Nanobody design against a Rubripirellula methyltransferase

The site on this target, a ubiquinone/menaquinone biosynthesis methyltransferase from Rubripirellula, mixes small nonpolar side chains and glycines with charged residues of both signs. A binder has to cover the nonpolar surface while leaving those charges access to water or to a suitable partner. All structures and binding outcomes described here are computed, and none has been checked by experiment.

Target sequence: MVGVNGYDRIARFYRVMEWAAFGPHLNRSRVAILSDLPAVSRVLVLGDGDGRLLQRLCLEHPDATIVSVDQSPKMLELQRRRVKAIGGEDRAEWIQCDAIDFSPEPGRFDLLVTAYFLDCFTESQLETNLTKWLAGVRDGGCWYVVEFTRPASKLQRVVADPILWMMHAFFRWQTGLPNRSLVDLNPILGRLPIRMVKRQTRFCGMMTSRIYAKMPLTSSP

Starting nanobody sequence: QVQLQESGGGLVQAGESLRLSCAASGGTLSIYAMGWFRQAPGKEREFVASIDWSDGSTYAMDFVKGRFTISRDNSKNTLYLQMNSLKPEDTAVYYCAAIWVGLPPDDERAYWYWGQGTQVTVSS

Folding the sequences together gives this model.
């Protein structure tokens, strides 16, 4: 019979292996097309976790002010420390809030950032909240999205589907959160006033970085 | 980050021609459309013409069709506006600007980058 320490060692080993296998690709996809963003002035970041993308944003956009929303006070403290280490803390504001409860002032931001964040929500939650979060982005502004995706190619799916299944199982085990299958974003995104400006995929099409432009509302409805 | 610098403005007589240039640097130009706006004294800035940097497709307002031609030179990263048959009402400061490809090019509020402008004066 394997004792509690034996199960802990096995679990730690798999976490180390999974982190090593995905860690570099996760961060590479997180920043993959960040340099293609325009010179933004007001940025909203949802759920950046330990602040790696937030820190890069502060470095690449030295004149931008940033609002970071995260539910975890521990993650907000890590974010604050990373931004302080590069002298950017005066340009950043941290809000402890569940993103479901966060309603940005309409048109306040010219950039919305969500990196590996949308997987935290059900399809119903995304349908309701994406419209609300994007309302905070001005017309002609942008949305930077990084997510796990199921590739369109059958060949890539042979490799991707088992890996995505294992990631979903691991995420469910690690977090205990409800429903961790990938939500098909395409129907939801098709209803939003956005246009894809740029896309880059990594890791057999399993990680996708996108820039969307927020379309101006038509004046002739 | 894209930087834009206009040149080529000046004083000309009605009926003459002038070519404006806009040197673009920095950033990835292929994801932008580039455009010309103008602002006459005491008037609001207005859209003139635009060109998609990647495929060269153009769009121009009716009031300048047949007289103004927008073009680009990819090797020099330079946008041009050839203005023929100039009229005194074409007197304005002309601005170069950049917008995401696929957004409406005539909505000045959607443009990310602007040059400082070049003066064009057309005398009678």
């Amino acid at each position: 019979m394997v004792g509690v320490n034996g199960y802990d060692r096995i679990a730690r080993f798999y976490r180390v292996m999974e982190w090593a296998a995905f860690g570099p690709h996760l961060n590479r996809s997180r920043v993959a097309i960040l340099s293609d963003l325009p010179a933004v002035s007001r940025v909203l970041v949802l759920g950046d976790g330990d602040g790696r993308l937030l820190q890069r944003l502060c470095l690449e956009h030295p004149d931008a002010t940033i609002v970071s929303v995260d539910q975890s006070p521990k993650m907000l403290e890590l974010q604050r420390r990373r931004v302080k280490a590069i002298g950017g803390e005066d340009r950043a504001e941290w809000i402890q809030c569940d993103a479901i409860d966060f309603s940005p002032e309409p048109g306040r931001f010219d950039l919305l950032v969500t990196a590996y964040f949308l997987d935290c929500f059900t399809e119903s939650q995304l349908e309701t909240n994406l419209t609300k979060w994007l309302a905070g982005v001005r017309d002609g502004g942008c949305w930077y999205v990084v997510e796990f995706t199921r590739p369109a190619s059958k060949l890539q799916r042979v490799v991707a589907d088992p890996i995505l299944w294992m990631m979903h199982a691991f995420f469910r085990w690690q977090t205990g959160l409800p429903n961790r299958s990938l939500v098909d974003l395409n129907p939801i995104l098709g209803r939003l006033p956005i246009r894809m400006v740029k896309r880059q995929t990594r890791f057999c099409g399993m990680m996708t970085s996108r820039i969307y432009a927020k379309m101006p509302l038509t004046s002739s409805p | 980050q894209v930087q834009l610098q206009e040149s080529g403005g000046g004083l000309v007589q009605a009926g003459e021609s002038l070519r404006l240039s806009c040197a673009a640097s920095g950033g990835t130009l292929s994801i932008y459309a580039m455009g010309w706006f103008r602002q006459a004294p005491g008037k609001e800035r207005e859209f003139v013409a635009s060109i998609d940097w990647s495929d060269g497709s153009t769009y121009a307002m009716d009031f300048v069709k047949g007289r103004f031609t927008i073009s680009r030179d990819n090797s020099k990263n330079t946008l041009y506006l050839q203005m023929n048959s100039l009229k005194p009402e074409d007197t304005a400061v002309y601005y170069c600007a950049a917008i995401w490809v696929g957004l409406p090019p005539d909505d000045e509020r959607a443009y990310w980058y602007w040059g400082q402008g070049t003066q064009v004066t057309v005398s009678s």

Residues are numbered sequentially along each chain, without an antibody numbering scheme. In the starting model, the binder's CDR3 loop supplies most of the interface. Its Trp100 lies against target Pro38, Val197, Ile211 and Ala213, while its Leu103 and Pro104 reach the stretch from Ala213 to Pro216. Binder Trp112 and Tyr113 cover the loops around target Pro38 and Gly140, and binder Arg109 makes a backbone hydrogen bond with target Arg138. CDR1 adds Thr28 and Ile31, which meet target Asp36 and Val197 respectively, and framework Gln1 rests on target Ala39. Each variant is made from the best design so far, the incumbent, and compared with it.

The first variant carries L103F, replacing a CDR3 leucine that sits against target Ala213 and Met215. It is predicted to bind worse. The model cannot place it reliably, so its contacts are unknown. Phenylalanine is still nonpolar, but a broad, rigid ring may not fit where leucine does.

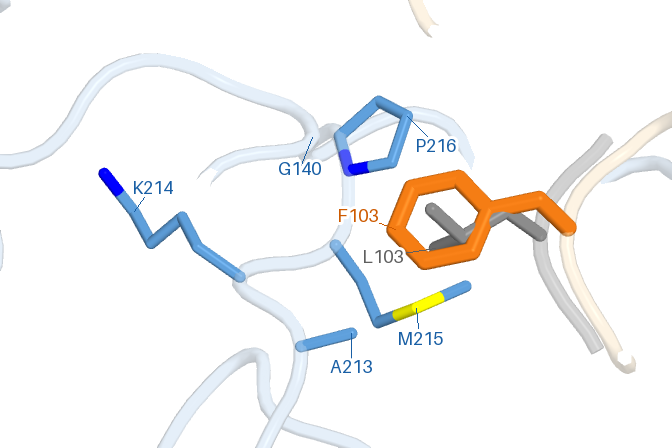
L103F beside target Ala213 and Met215, with the old side chain in gray, the new one in orange and target residues in blue. The close-ups each come from a single predicted structure, whose polar contacts are dashed; the text follows the consensus of the predictions, so the two can differ.

L103R exchanges the same leucine, with its contacts to target Ala213 and Met215, for a long, positively charged side chain. This variant ranks far worse and has no dependable pose. A plausible reason is that arginine must give up water to occupy a nonpolar spot that offers little in return.

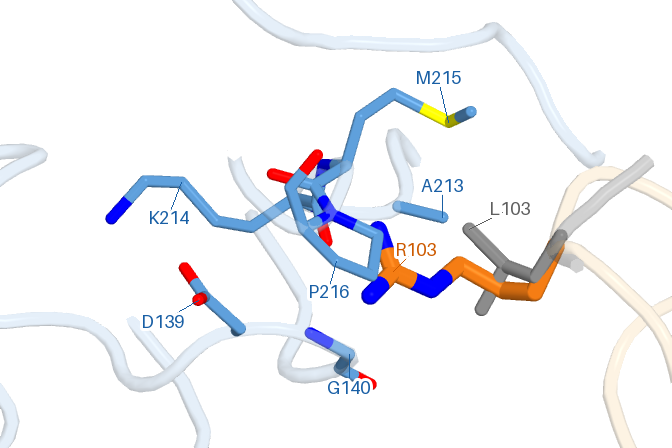
L103R near target Ala213 and Met215, with the variant laid onto the earlier design's pose.

V101R alters a CDR3 valine that only grazes target Arg195. Predicted binding is about the same, so the starting design stays. The arginine also just brushes Arg195, which suggests that the position is peripheral enough for the like charges to keep apart.

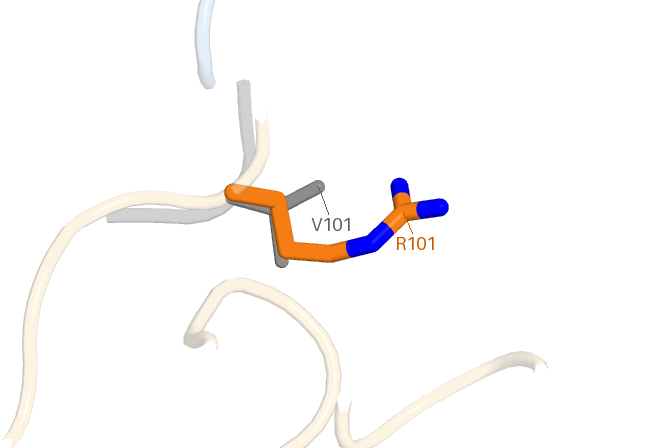
V101R, with no target residue close enough to be drawn.

The next variant pairs G102T with W112L in CDR3. Gly102 has only slight contact with target Arg195 and Met215. Trp112 lies against target Pro38, Val40, Asp110, Arg138, Gly141 and Cys142 and hydrogen-bonds to the backbone of Gly140. The pair is expected to hurt, and the pose becomes uncertain. Leucine has neither the broad face nor the ring NH of tryptophan, making W112L a reasonable suspect, but the two effects cannot be separated.

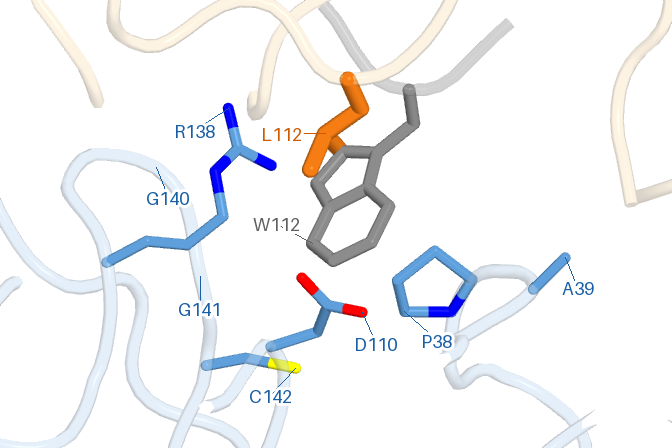
W112L among target Pro38, Asp110, Arg138, Gly140, Gly141 and Cys142.

P104I replaces the CDR3 proline that rests on target Pro216. The variant is predicted to bind far more weakly, and no reliable placement emerges. Proline restricts its own backbone, so it may hold the loop in a shape that isoleucine does not maintain.

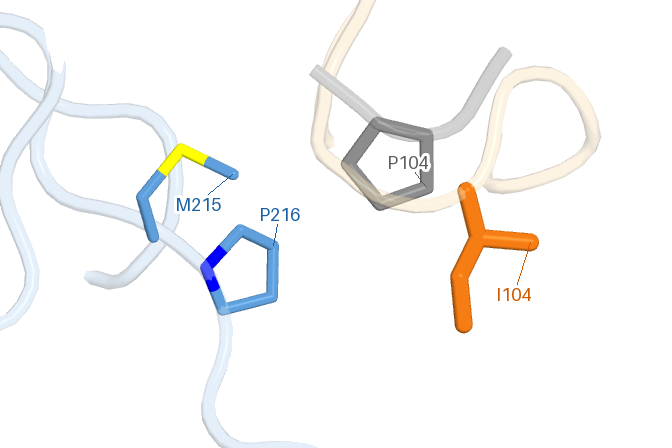
P104I near target Met215 and Pro216, with the variant laid onto the earlier design's pose.

P104L puts leucine in place of that proline opposite target Pro216. It too ranks far worse, with an unresolved binding mode. Since two differently branched nonpolar residues fare alike, the position probably depends on proline's compact ring or backbone constraint more than on hydrophobicity.

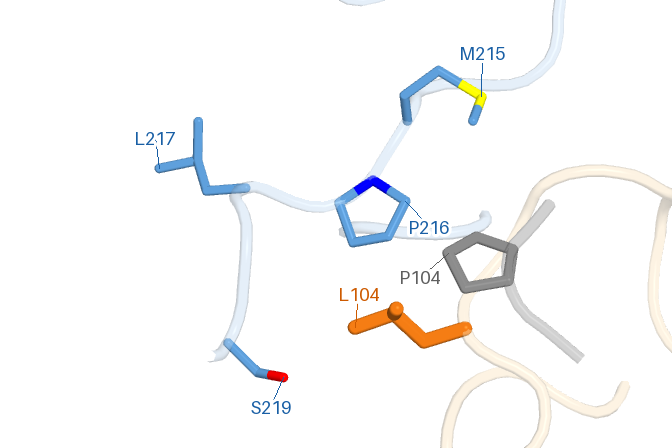
P104L beside target Met215, Pro216, Leu217 and Ser219.

G102P changes the binder glycine at the margin of target Arg195 and Met215. The mutation is expected to hurt, and the model settles on no trustworthy pose. Proline removes a backbone NH and sharply limits the available angles, which may be awkward at this point in the loop.

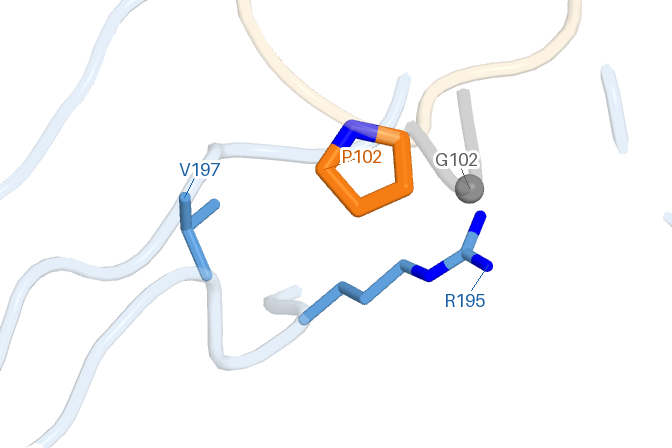
G102P near target Arg195 and Val197.

V101T swaps the valine that skims target Arg195 for a polar residue of similar shape. The variant is predicted to bind better and becomes the incumbent. Thr101 makes only faint contact with target Arg195 and Met215, but the interface shifts elsewhere. Binder Gln1 leaves target Ala39 and hydrogen-bonds to the backbone of Leu37, binder Leu103 trades target Ala213 for Pro216, and binder Trp100 loses target Ile211. A hydroxyl may suit this peripheral position, though the contacts give no clear explanation for the gain.

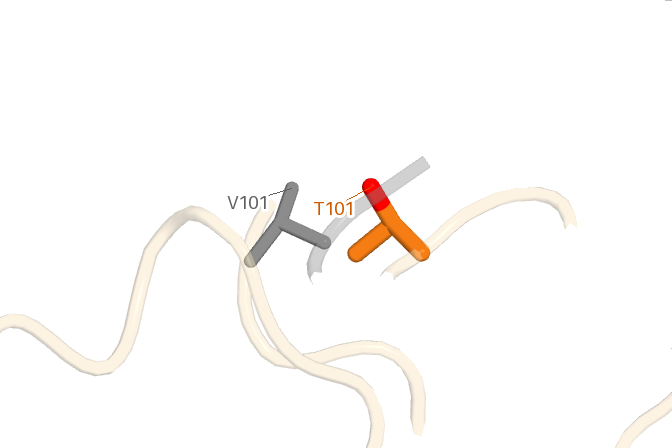
V101T, with no target residue near enough to appear.

On that background, G102I adds a large, branched side chain where glycine lightly touches target Arg195 and Met215. Binding is predicted to be far worse, and the nanobody cannot be placed with confidence. Isoleucine may need more room than this loop arrangement allows.

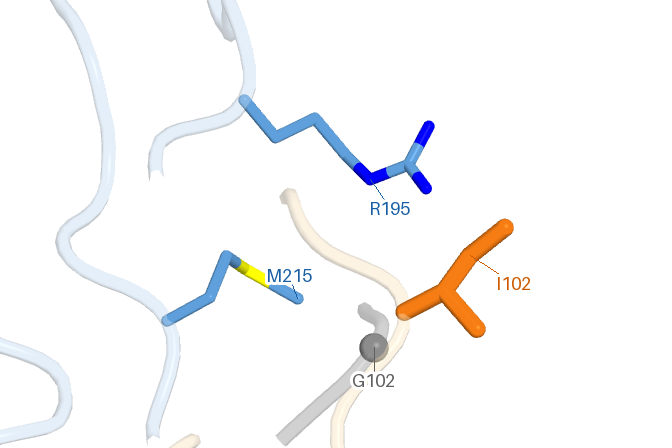
G102I beside target Arg195 and Met215.

T101R and G102V come together in the next variant, replacing two binder residues that both have marginal contact with target Arg195 and Met215. It ranks far better and takes over as the incumbent. Arg101 has no steady contact with the target, while Val102 sits against target Arg195, perhaps along the nonpolar part of its side chain. Binder Gln1 returns from target Leu37 to Ala39, Thr28 gains a hydrogen bond to target Asp36, and Trp100 gains target Gly141, while Leu103 lets go of target Pro216.

The new valine contact is an appealing explanation, since arginine at 101 made little difference in the starting design. Valine is never tested alone, however, so the credit belongs to the pair. Position 102 evidently can accept a side chain, and the contrast with isoleucine could reflect size, the different neighbor at 101, or both.

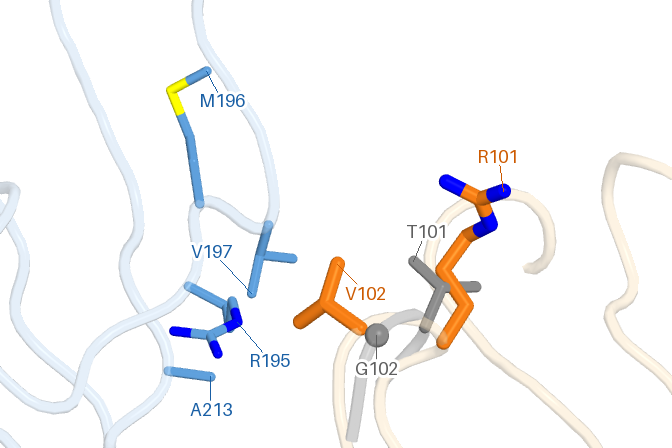
G102V and T101R near target Arg195, Met196, Val197 and Ala213, with the old binder laid onto the new pose.

In CDR1, I31L replaces the isoleucine resting on target Val197 with its isomer. This variant is predicted to bind more tightly and is carried forward. Leu31 keeps Val197 and also reaches target Asp36 and Lys198. In CDR3, Trp112 gains packing against target Gly140 and Trp100 loses target Gly141. Leucine branches farther from the backbone, which likely lets it cover more of the target without adding volume.

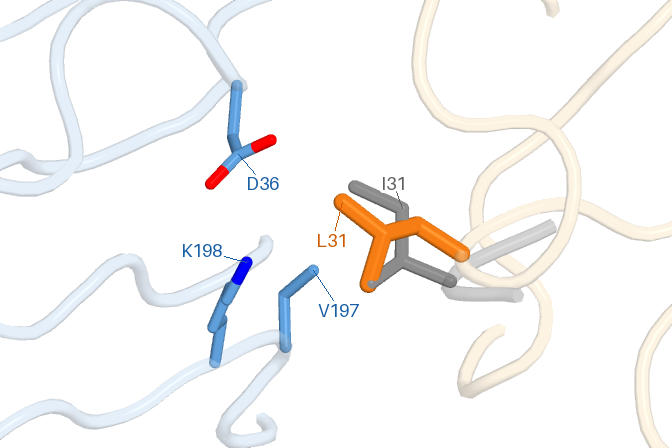
I31L against target Asp36, Val197 and Lys198.

L103G removes the binder side chain that now lies against target Gly140, Ala213 and Met215. The result ranks worse. Gly103 retains only a glancing contact with Met215, binder Trp100 loses target Cys142, and binder Trp112 no longer packs against target Arg138 or Gly140. Leucine therefore seems both to cover its own patch and to help seat the tryptophans.

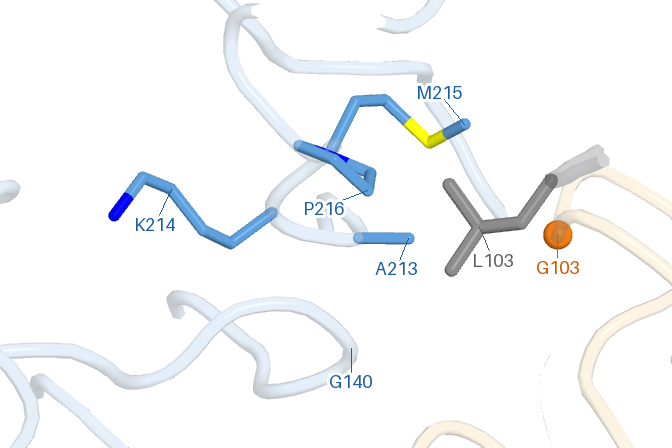
L103G opposite target Gly140, Ala213 and Met215.

Another variant combines I99G with L103G. Binder Ile99 has no steady target contact, while Leu103 meets target Gly140, Ala213 and Met215. Predicted binding is roughly unchanged, and the incumbent stays. Gly99 remains away from the target and Gly103 only skims Met215. Trp100 again loses target Cys142 and Trp112 its packing on Gly140, but binder Pro104 and Asp107 now meet target Pro216, and binder Arg109 meets target Asp139. Compared with L103G alone, I99G appears to offset the loss, perhaps by letting the loop settle differently.

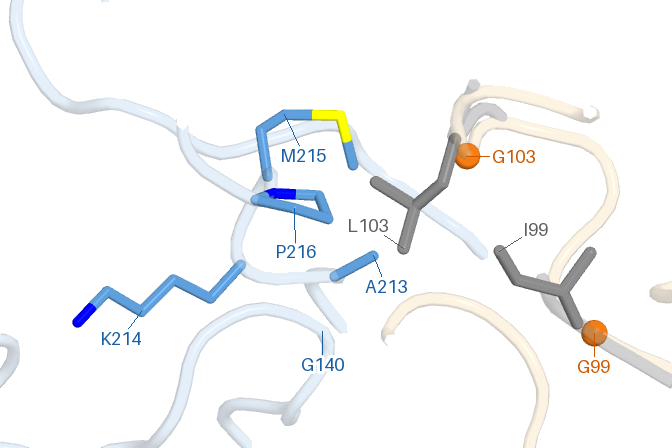
L103G and I99G, with target Gly140 and the stretch from Ala213 to Pro216 drawn.

A110V enlarges a CDR3 alanine on the fringe of target Arg138, Asp139, Gly140 and Pro216. The variant ranks about level with the incumbent and is not kept. Val110 sits firmly against Asp139, Gly140 and Pro216, so added contact does not guarantee a predicted gain. The cost of covering an aspartate with a nonpolar group may cancel the benefit.

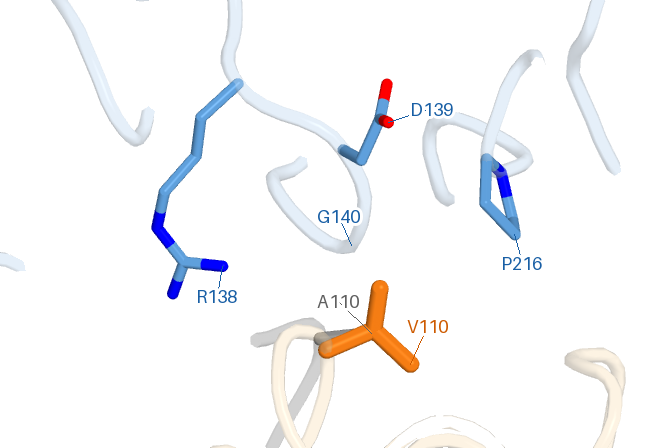
A110V beside target Arg138, Asp139, Gly140 and Pro216.

L103I and Y111S together replace the leucine on target Gly140, Ala213 and Met215 and a CDR3 tyrosine that just brushes target Arg138. The combination is predicted to bind far worse, with no reliable pose. Isoleucine's branch near the backbone may fit poorly, or the tyrosine may support the loop, but neither mutation is isolated.

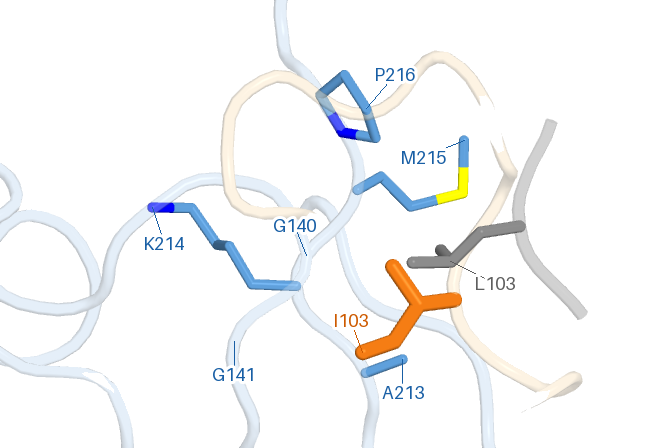
L103I near target Gly140, Ala213 and Met215, with the variant laid onto the earlier design's pose.

The best design overall carries I31L, V101R and G102V relative to the start, with position 101 reached by way of threonine. It is predicted to bind far better than the starting nanobody, and its interface is modeled with confidence.

Final nanobody sequence: QVQLQESGGGLVQAGESLRLSCAASGGTLSLYAMGWFRQAPGKEREFVASIDWSDGSTYAMDFVKGRFTISRDNSKNTLYLQMNSLKPEDTAVYYCAAIWRVLPPDDERAYWYWGQGTQVTVSS

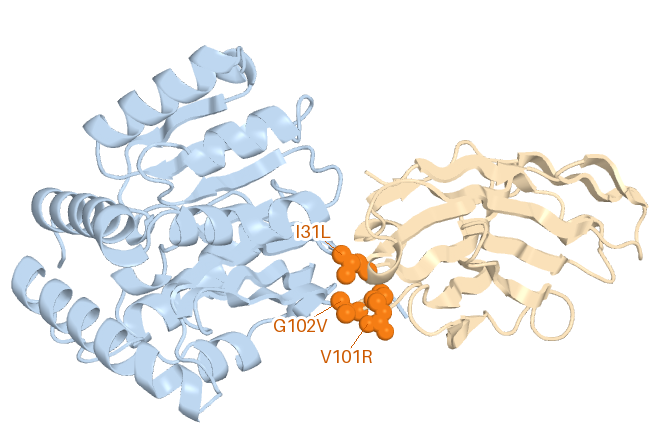
The final complex, with the target in pale blue, the binder in pale orange and the side chains that differ from the start as orange spheres.

The predictions favor a binder that covers this site with closely fitted nonpolar side chains and a few hydrogen bonds. In the best model, Trp100 spans target Pro38, Cys142, Val197, Ile211 and Ala213. Trp112 and Tyr113 cover the adjacent loops and hydrogen-bond to the backbones of target Gly140 and Ala39, while Thr28 bonds to target Asp36. Of these, only Trp112 is varied, and only in a pair, so their importance rests mainly on modeled contacts. The comparisons favor leucine at binder position 31 over target Val197, leucine at 103 over target Ala213 and Met215, proline at 104, and valine at 102 against target Arg195 when accompanied by arginine at 101.

The predictions argue against an aromatic or positively charged residue at 103, glycine there without a compensating change, leucine or isoleucine at 104, and proline or isoleucine at 102 in the backgrounds tried. Extra bulk at 110 brings no expected benefit. Binder Asp107 remains close to the like charge of target Asp139, a possible repulsion whose cost is untested.